User: The target is a glutaredoxin domain-containing protein from Paenibacillaceae.

Target sequence: MSDINQTEPIRIYTIPTCSDCHFAKRYFNEKKIAFIEFNCEEDMKYAEEVLELTGKQIVPTIVIQEKVFIGFAENLNEISKLLQ

Starting nanobody, numbered sequentially along the chain: QVQLVESGGGSVQAGGSLRLSCAASGSISRFYAVGWFRQAPGKEREGVAALIVGDGRTYYANSVKGRFTVSLDNAKNTVYLQMNSLKPEDTALYYCAAALFYAVGSGPFENYSYWGQGTQVTVSA

Structure prediction before any mutation:
Amino acid sequence: MSDINQTEPIRIYTIPTCSDCHFAKRYFNEKKIAFIEFNCEEDMKYAEEVLELTGKQIVPTIVIQEKVFIGFAENLNEISKLLQ
Amino acid sequence: QVQLVESGGGSVQAGGSLRLSCAASGSISRFYAVGWFRQAPGKEREGVAALIVGDGRTYYANSVKGRFTVSLDNAKNTVYLQMNSLKPEDTALYYCAAALFYAVGSGPFENYSYWGQGTQVTVSA
């Protein structure tokens, strides 16, 4: 078994009032792309995870495969190419 | 969970000064931003002053610019609002609030998730 971790779902760190987060989730849902949402208002440990990933407390923070994106709309071109 | 507790409210004559304090039970360095909001009777709550914890940038409502100053004392884990040249229009319940995250595309008074109970400021003519 050499095929590992290449099909891991997208991870997205969010807060409920974040419109760029909602844009990201809508995009993934419409494309039928699996993702796991981490609501940062539910547990402060998610803030620590975002800091470890990016060094900043910014949402959305999106992990696709091994790449980390800060913001969705501004990275849409690169994200869409990665998901082809 | 972080708790925010305001103090320093009270009654003052127009032209006077007050300093509000907001003590946090957890480290304020965990937040993206801290700020002060107010709500007068019959009005919607409005942002008054905000401070970005990481770099110290501040933002003010136009109605308080030049009169109010927000500051942070990291050693005391406390946020302050210095209010000078107070007017009767500043009468309101004042809230300390904190935002854990910056949401891309938002303004300085958006996405505050942690709130104090408020402290009353009353300014007599």
């Amino acid at each position: 078994m050499s095929d590992i971790n290449q099909t891991e779902p997208i991870r997205i760190y969010t807060i409920p009032t974040c419109s760029d987060c909602h844009f990201a989730k809508r995009y993934f849902n419409e494309k039928k792309i699996a993702f796991i949402e981490f609501n940062c208002e539910e547990d402060m440990k998610y803030a620590e995870e975002v800091l470890e990933l990016t060094g900043k407390q910014i949402v959305p923070t999106i992990v696709i495969q091994e790449k980390v994106f800060i913001g969705f709309a501004e990275n849409l071109n690169e994200i869409s190419k990665l998901l082809q | 969970q972080v708790q925010l507790v305001e103090s320093g409210g009270g009654s003052v004559q127009a032209g006077g000064s007050l300093r509000l304090s907001c003590a946090a039970s957890g480290s304020i360095s965990r937040f993206y931003a801290v700020g002060w909001f107010r709500q007068a009777p019959g009005k919607e709550r409005e942002g008054v002053a905000a401070l970005i914890v990481g770099d110290g940038r501040t933002y003010y409502a136009n109605s308080v610019k030049g009169r109010f100053t927000v500051s942070l004392d990291n050693a005391k884990n406390t946020v302050y609002l210095q209010m000078n040249s107070l007017k009767p229009e500043d009468t309101a319940l004042y809230y300390c609030a904190a935002a854990l995250f910056y949401a891309v595309g938002s303004g300085p008074f958006e996405n505050y998730s942690y709130w104090g109970q408020g402290t009353q400021v009353t300014v007599s003519a």

Expert: The complexes discussed here are computer models, so every structure and binding outcome is predicted rather than measured.

User: What does R30N/Y32W/Y102S do? In the binder's CDR1, Arg30 touches target Met44 and forms a salt bridge with Glu48, while Tyr32 grazes target Gln57. In CDR3, Tyr102 rests on target Ile58 and pairs its backbone with those of Gln57 and Val59.

Expert: The predicted effect is neutral, so the starting sequence remains the working design. The contacts with target Met44, Glu48 and Ile58 from these side chains disappear, but the backbone hydrogen bonds survive, suggesting that the main chain matters more at binder positions 30 and 102.

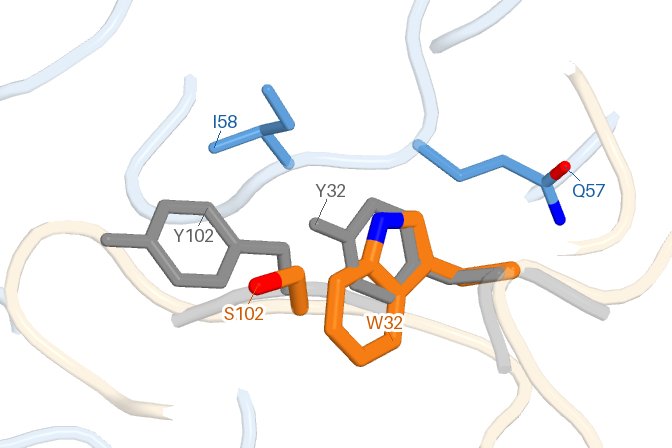
Y102S and Y32W near target Gln57 and Ile58, with old side chains gray, new ones orange and target residues blue. The close-ups each come from a single predicted structure, whose polar contacts are dashed; the description keeps to bonds found in a majority of the models.

User: And R30S/F101Y/Y102H? Binder Phe101 sits in a pocket formed by target Ile15, Cys40, Ala47, Val50, Gln57, Ile58 and Val59.

Expert: This mutant underperforms in silico. Binder Tyr101 hydrogen-bonds to the backbone of target Ala47 but loses Val50 and Ile58. A hydroxyl may suit this largely nonpolar pocket poorly, although binder Ser30 also gives up the salt bridge.

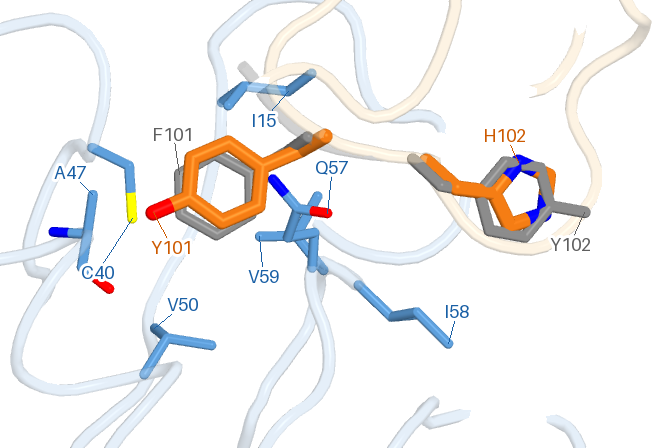
F101Y and Y102H with target Ala47, Val50 and Ile58.

User: What about Y102T/V104S/S113R? Binder Val104 lies against target Pro60 and shares a backbone bond with Val59, while binder Ser113 hydrogen-bonds to target Glu41.

Expert: The predicted effect is strongly negative. Binder Ser104 loses target Pro60, Arg113 touches target Glu41 without the hydrogen bond, and Phe101 slips off target Ile15. Reduced nonpolar packing is a plausible cause.

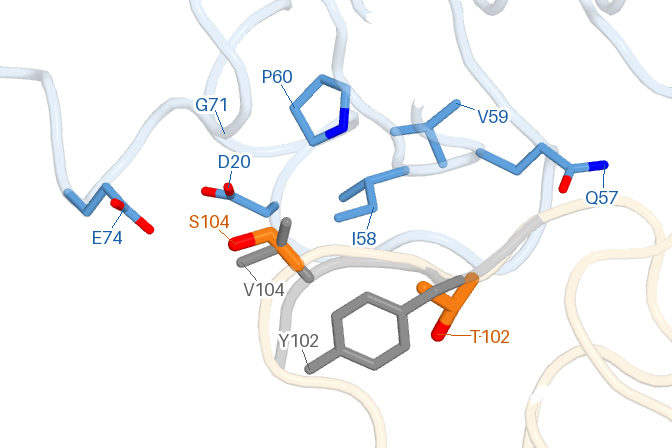
V104S and Y102T beside target Ile58, Val59 and Pro60.

User: How does Y32I/V104A/S113N fare? The old residues meet target Gln57, Pro60 and Glu41, respectively.

Expert: It underperforms by a wide margin in silico. No reliable binding arrangement emerges, so there are no contacts to explain the drop.

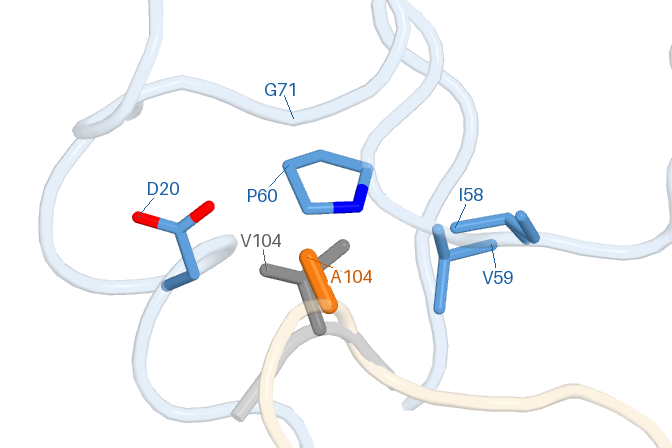
V104A near target Val59, Pro60 and Gly71.

User: F31L/Y102P/V104G replaces binder Phe31, which brushes target Gln57, and both residues that pair with the backbone of target Val59. What happens?

Expert: It is computed to be highly unfavorable, and the nanobody cannot be placed with confidence. Proline lacks a backbone NH and glycine adds flexibility, so together they may undo the pairing.

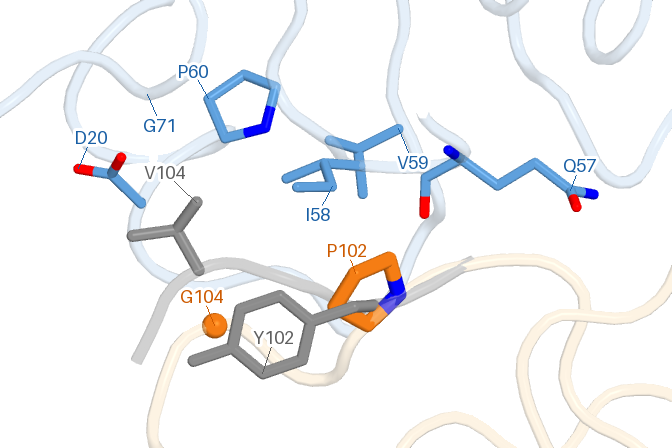
V104G and Y102P, laid onto the earlier design's pose, with target Gln57, Val59 and Pro60.

User: And L100M/F101Y/S113G? Besides the pocket residue and the partner of target Glu41, this changes binder Leu100, which touches target Met44 and Ala47 and has a backbone bond to Gln57.

Expert: The predicted effect is negative. Binder Met100 keeps its packing but loses that bond, and Gly113 lets go of target Glu41. Tyrosine again bonds to the backbone of target Ala47, apparently without making up for these losses.

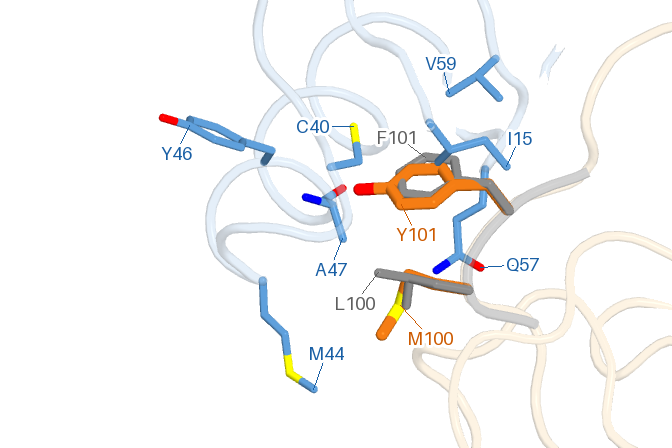
F101Y and L100M with target Cys40, Met44 and Ala47.

User: What of R30L/F101H/N111S? Along with the salt bridge and pocket positions, it alters binder Asn111, which contacts target Ile15 and hydrogen-bonds to Thr17.

Expert: This combination is computed to be unfavorable. Binder His101 gains a hydrogen bond to target Gln57 but loses Ile15 and Val50. The salt bridge goes, and binder Ser111 hardly reaches the target. A more polar, less well filled pocket may contribute.

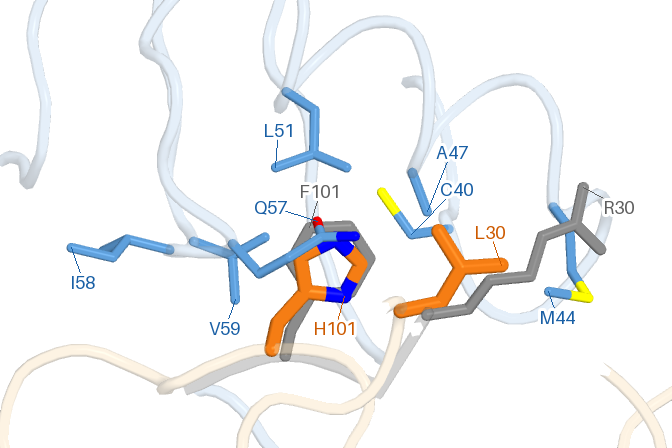
F101H and R30L near target Met44, Ala47 and Gln57.

User: How about I52T/F101W/S113T? Binder Ile52, in CDR2, has no lasting target contact, while Phe101 occupies the pocket and Ser113 bonds to target Glu41.

Expert: It outperforms the start in silico and becomes the working design. Binder Trp101 keeps all the pocket contacts and Val104 now reaches target Gly71, while Thr52 stays off the target and Thr113 only skims Glu41 there. The larger ring may fill the pocket more fully, though no replacement is tested alone.

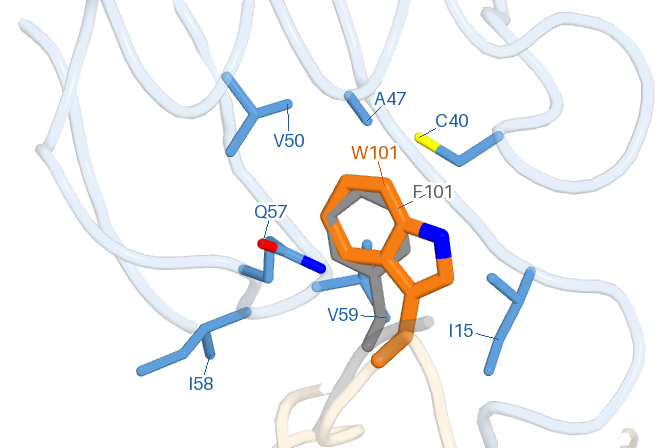
F101W among target Ile15, Cys40, Val50 and Val59.

User: From there, what does W101L/Y102P/V104A do? These binder residues supply the pocket packing, the backbone pairing and the contacts with target Pro60 and Gly71.

Expert: The predicted effect is severely negative, with no trustworthy model of the complex. Proline and a smaller residue at binder position 104 again appear together, so leucine cannot be judged separately.

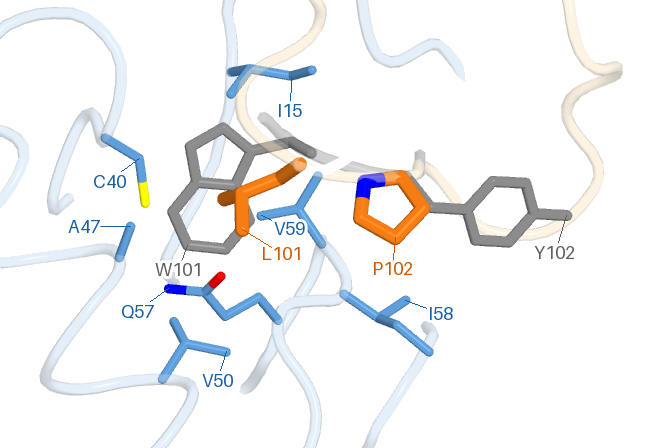
W101L and Y102P with target Val50, Gln57 and Val59.

User: And Y102F/V104A/N111F? The outgoing side chains touch target Ile58, Pro60, Gly71, Ile15 and Thr17.

Expert: In silico, it underperforms badly. The backbone pairing holds, but binder Ala104 reaches neither target Pro60 nor Gly71, and binder Phe111 touches target Thr17 without a hydrogen bond. Pairing alone seems insufficient.

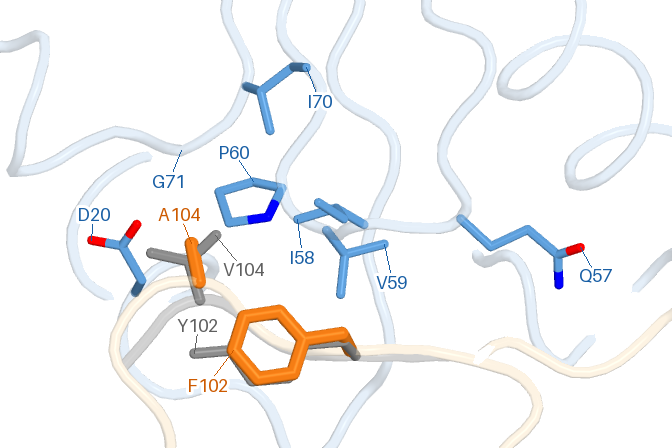
V104A and Y102F beside target Ile58, Pro60 and Gly71.

User: What about R30I/Y32F/L100R? In the working design, binder Arg30 and Leu100 have backbone bonds to target Gln57, which binder Tyr32 grazes. Leu100 also touches target Met44.

Expert: The computed result is essentially unchanged, and the working design stays. Both bonds persist, although binder Arg100 loses target Met44. Main-chain bonds can outlast a side-chain swap, which may explain the tolerance.

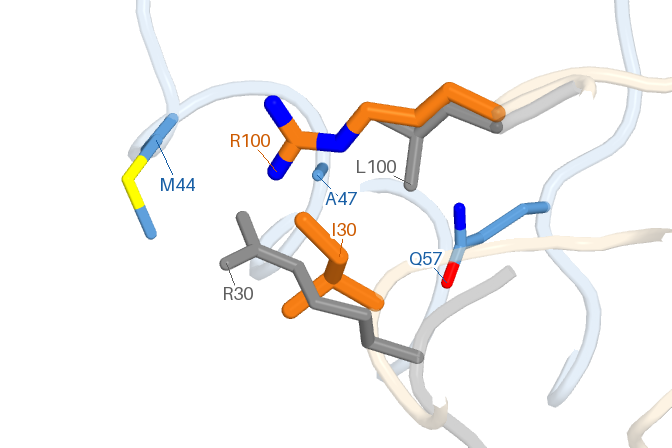
L100R and R30I near target Met44, Ala47 and Gln57.

User: R30F/W101Y/N111V changes the pocket residue and the binder's partners for target Gln57 and Thr17. How does it do?

Expert: It is computed to be very unfavorable. Binder Tyr101 keeps the pocket contacts and bonds to the backbone of target Ala47, and binder Thr113 gains a bond to target Glu41. However, binder Val111 and Leu100 lose their bonds to target Thr17 and Gln57. Those losses, or the cost of burying a hydroxyl, could be responsible.

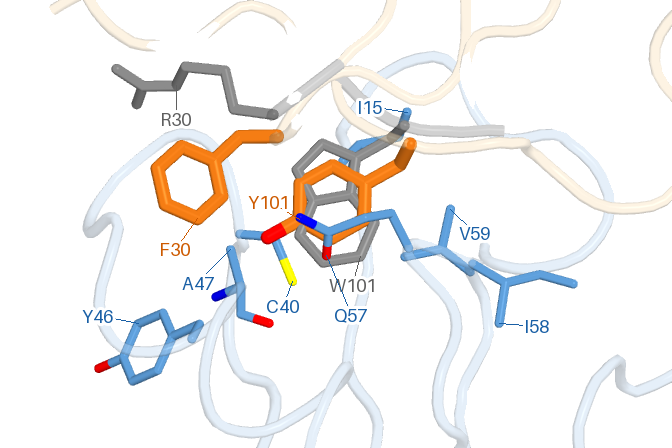
W101Y and R30F with target Ile15, Ala47 and Gln57.

User: And Y102T/V104T/T113D? Binder Tyr102 lies on target Ile58, Val104 on target Pro60 and Gly71, and Thr113 just reaches target Glu41.

Expert: Here the predicted effect is large and negative. Binder Asp113 puts a negative charge beside target Glu41, probably causing repulsion. Binder Thr104 also trades target Pro60 for Ile70 and a hydrogen bond to Asp20.

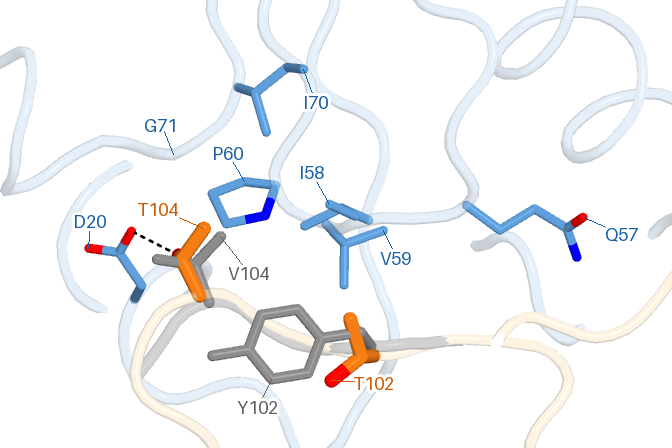
V104T and Y102T near target Asp20, Ile58 and Ile70.

User: What happens with R30I/Y102V/A103W? Binder Ala103 sits against target Cys18, and the other two make backbone bonds to target Gln57.

Expert: The mutant greatly underperforms in silico, and its placement is uncertain. Binder Ile30 was tolerated earlier, so I suspect that tryptophan is too bulky beside target Cys18, though binder Val102 may contribute.

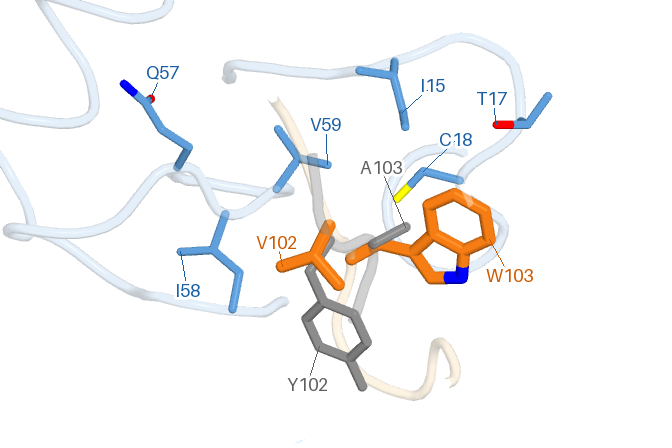
Y102V and A103W with target Thr17, Cys18 and Ile58.

User: How about Y32F/W101L/Y102K? Binder Tyr32 skims target Gln57, Trp101 fills the pocket, and Tyr102 covers target Ile58.

Expert: This set is computed to be favorable and is carried into the working design. Binder Leu101 holds most of the pocket, without target Ile15 and Ile58, and binder Lys102 preserves the backbone pairing. Binder Phe32 settles onto target Gln57, Thr113 bonds to target Glu41, and Leu100 exchanges its backbone bond for packing against target Cys40 and Ala47. A smaller nonpolar pocket residue may let its neighbors fit better, and leucine's earlier poor showing probably reflected the accompanying replacements.

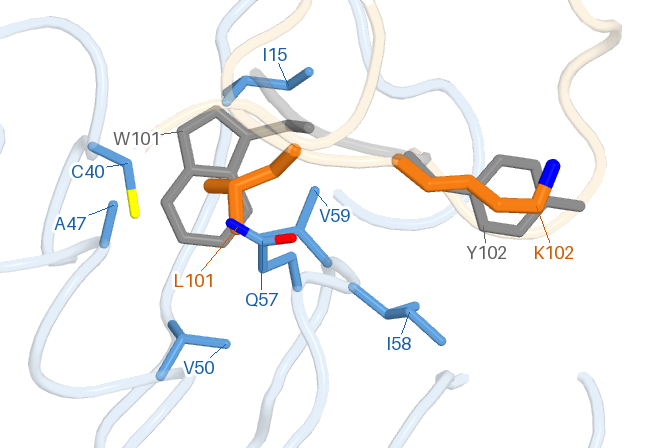
W101L and Y102K among target Cys40, Ala47, Gln57 and Val59.

User: What does L100V/V104L/N111S do? Binder Leu100 now touches target Cys40, Met44 and Ala47, Val104 meets target Pro60, and Asn111 engages target Ile15 and Thr17.

Expert: It underperforms the working design in silico. Binder Val100 retains only target Met44, and Leu104 shifts from target Pro60 to Ile58. Binder Ser111 still bonds to target Thr17 but loses that residue's backbone and Ile15. The shorter side chains at 100 and 111 probably lack reach.

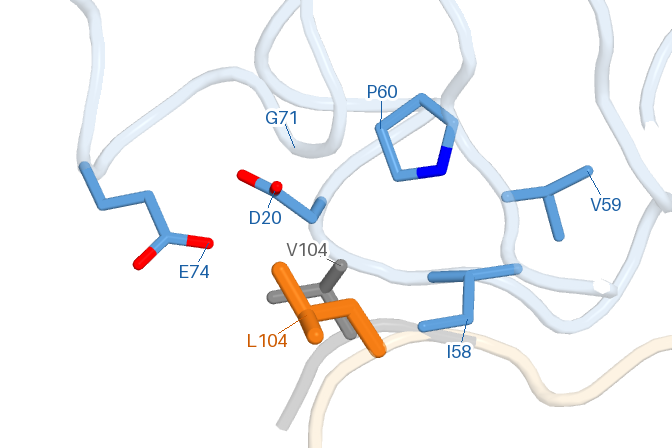
V104L beside target Ile58, Val59 and Pro60.

User: And R30Y/N111L/T113N? Binder Arg30 touches target Met44, while the other two hydrogen-bond to target Thr17 and Glu41.

Expert: A sharply negative effect is predicted. Binder Tyr30 moves to target Glu48 and Asn113 holds on to target Glu41, but Leu111 loses target Ile15 and the hydrogen bonding to Thr17. Removing the amide at 111 seems the likeliest cause.

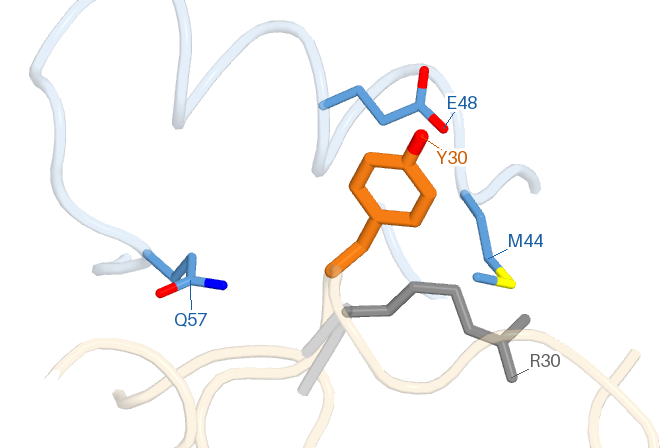
R30Y with target Met44, Glu48 and Gln57.

User: What about F31H/L101Y/V104R? Binder Phe31 lightly contacts target Met44 and Gln57, Leu101 is in the pocket, and Val104 rests on target Pro60.

Expert: It is computed to be strongly unfavorable. No dependable complex is available to show why, although all three replacements add polarity where the binder was nonpolar.

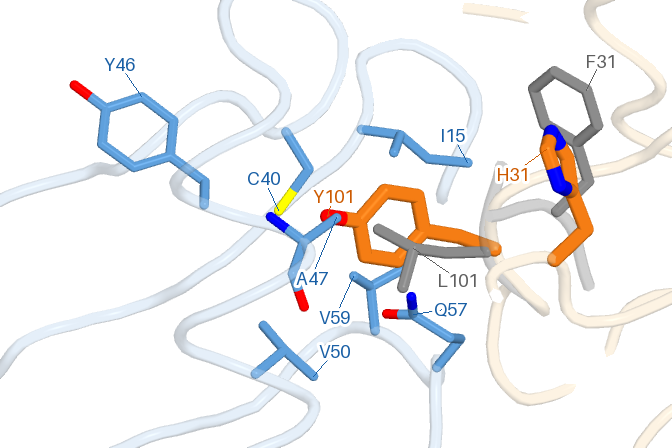
L101Y and F31H near target Ala47, Val50 and Gln57.

User: How does G54R/V104Y/T113S fare? Binder Gly54, in CDR2, makes no stable contact, Val104 touches target Pro60, and Thr113 bonds to target Glu41.

Expert: The predicted effect is positive, making this the working design. Binder Tyr104 leaves target Pro60 and spreads across Ile58, Ile70, Gly71 and Glu74, keeping its backbone bond. Binder Arg54 reaches target Leu51 and Gln57, Ser113 retains the bond to target Glu41, and Leu101 picks up target Ile15. The broader interface probably helps, though the credit cannot be divided among the replacements.

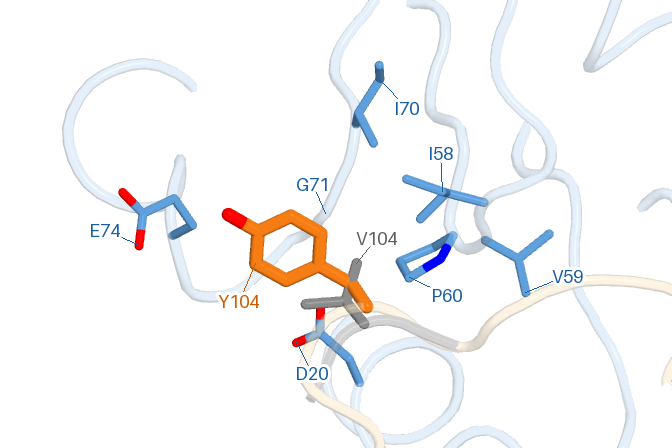
V104Y with target Ile58, Ile70, Gly71 and Glu74.

User: Which design is best overall?

Expert: The one carrying Y32F/I52T/G54R/F101L/Y102K/V104Y, with position 113 back at serine. It far outperforms the start in silico, and its interface is modeled with confidence.

Final sequence: QVQLVESGGGSVQAGGSLRLSCAASGSISRFFAVGWFRQAPGKEREGVAALTVRDGRTYYANSVKGRFTVSLDNAKNTVYLQMNSLKPEDTALYYCAAALLKAYGSGPFENYSYWGQGTQVTVSA

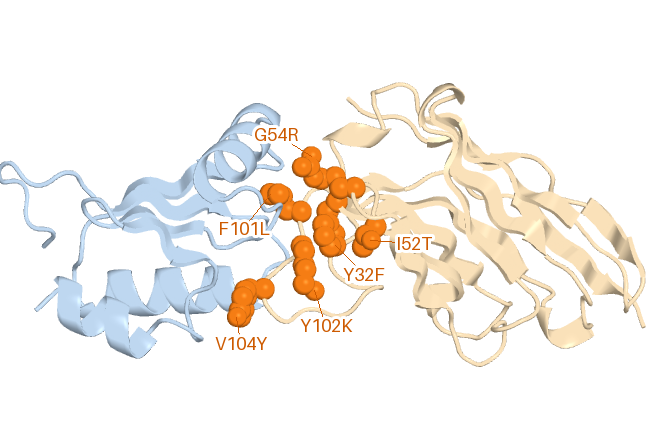
The whole final complex, with the target pale blue, the binder pale orange and side chains that differ from the start as orange spheres.

User: What does this target want from a binder?

Expert: The predictions favor an interface carried by CDR3, with the backbone at binder positions 102 and 104 paired to target Gln57 and Val59. Side-chain preferences are inferences, since the replacements came in groups. Position 102 accepts residues as different as tyrosine, serine and lysine. Position 101 does best with a nonpolar group in the pocket, such as leucine, tryptophan or phenylalanine, supported by leucine at 100. At 104, valine or the farther-reaching tyrosine is favored.

Around that core, the models favor a small residue at binder position 103 against target Cys18, asparagine at 111 for target Thr17, and serine or threonine at 113 for target Glu41. Binder Phe32 and Arg54 add packing around target Gln57.

The predictions argue against tyrosine or histidine at binder position 101, proline at 102, tryptophan at 103, replacing Asn111, and an acidic residue at 113. At 104, every mutant with glycine, alanine, serine, threonine, leucine or arginine underperforms in silico.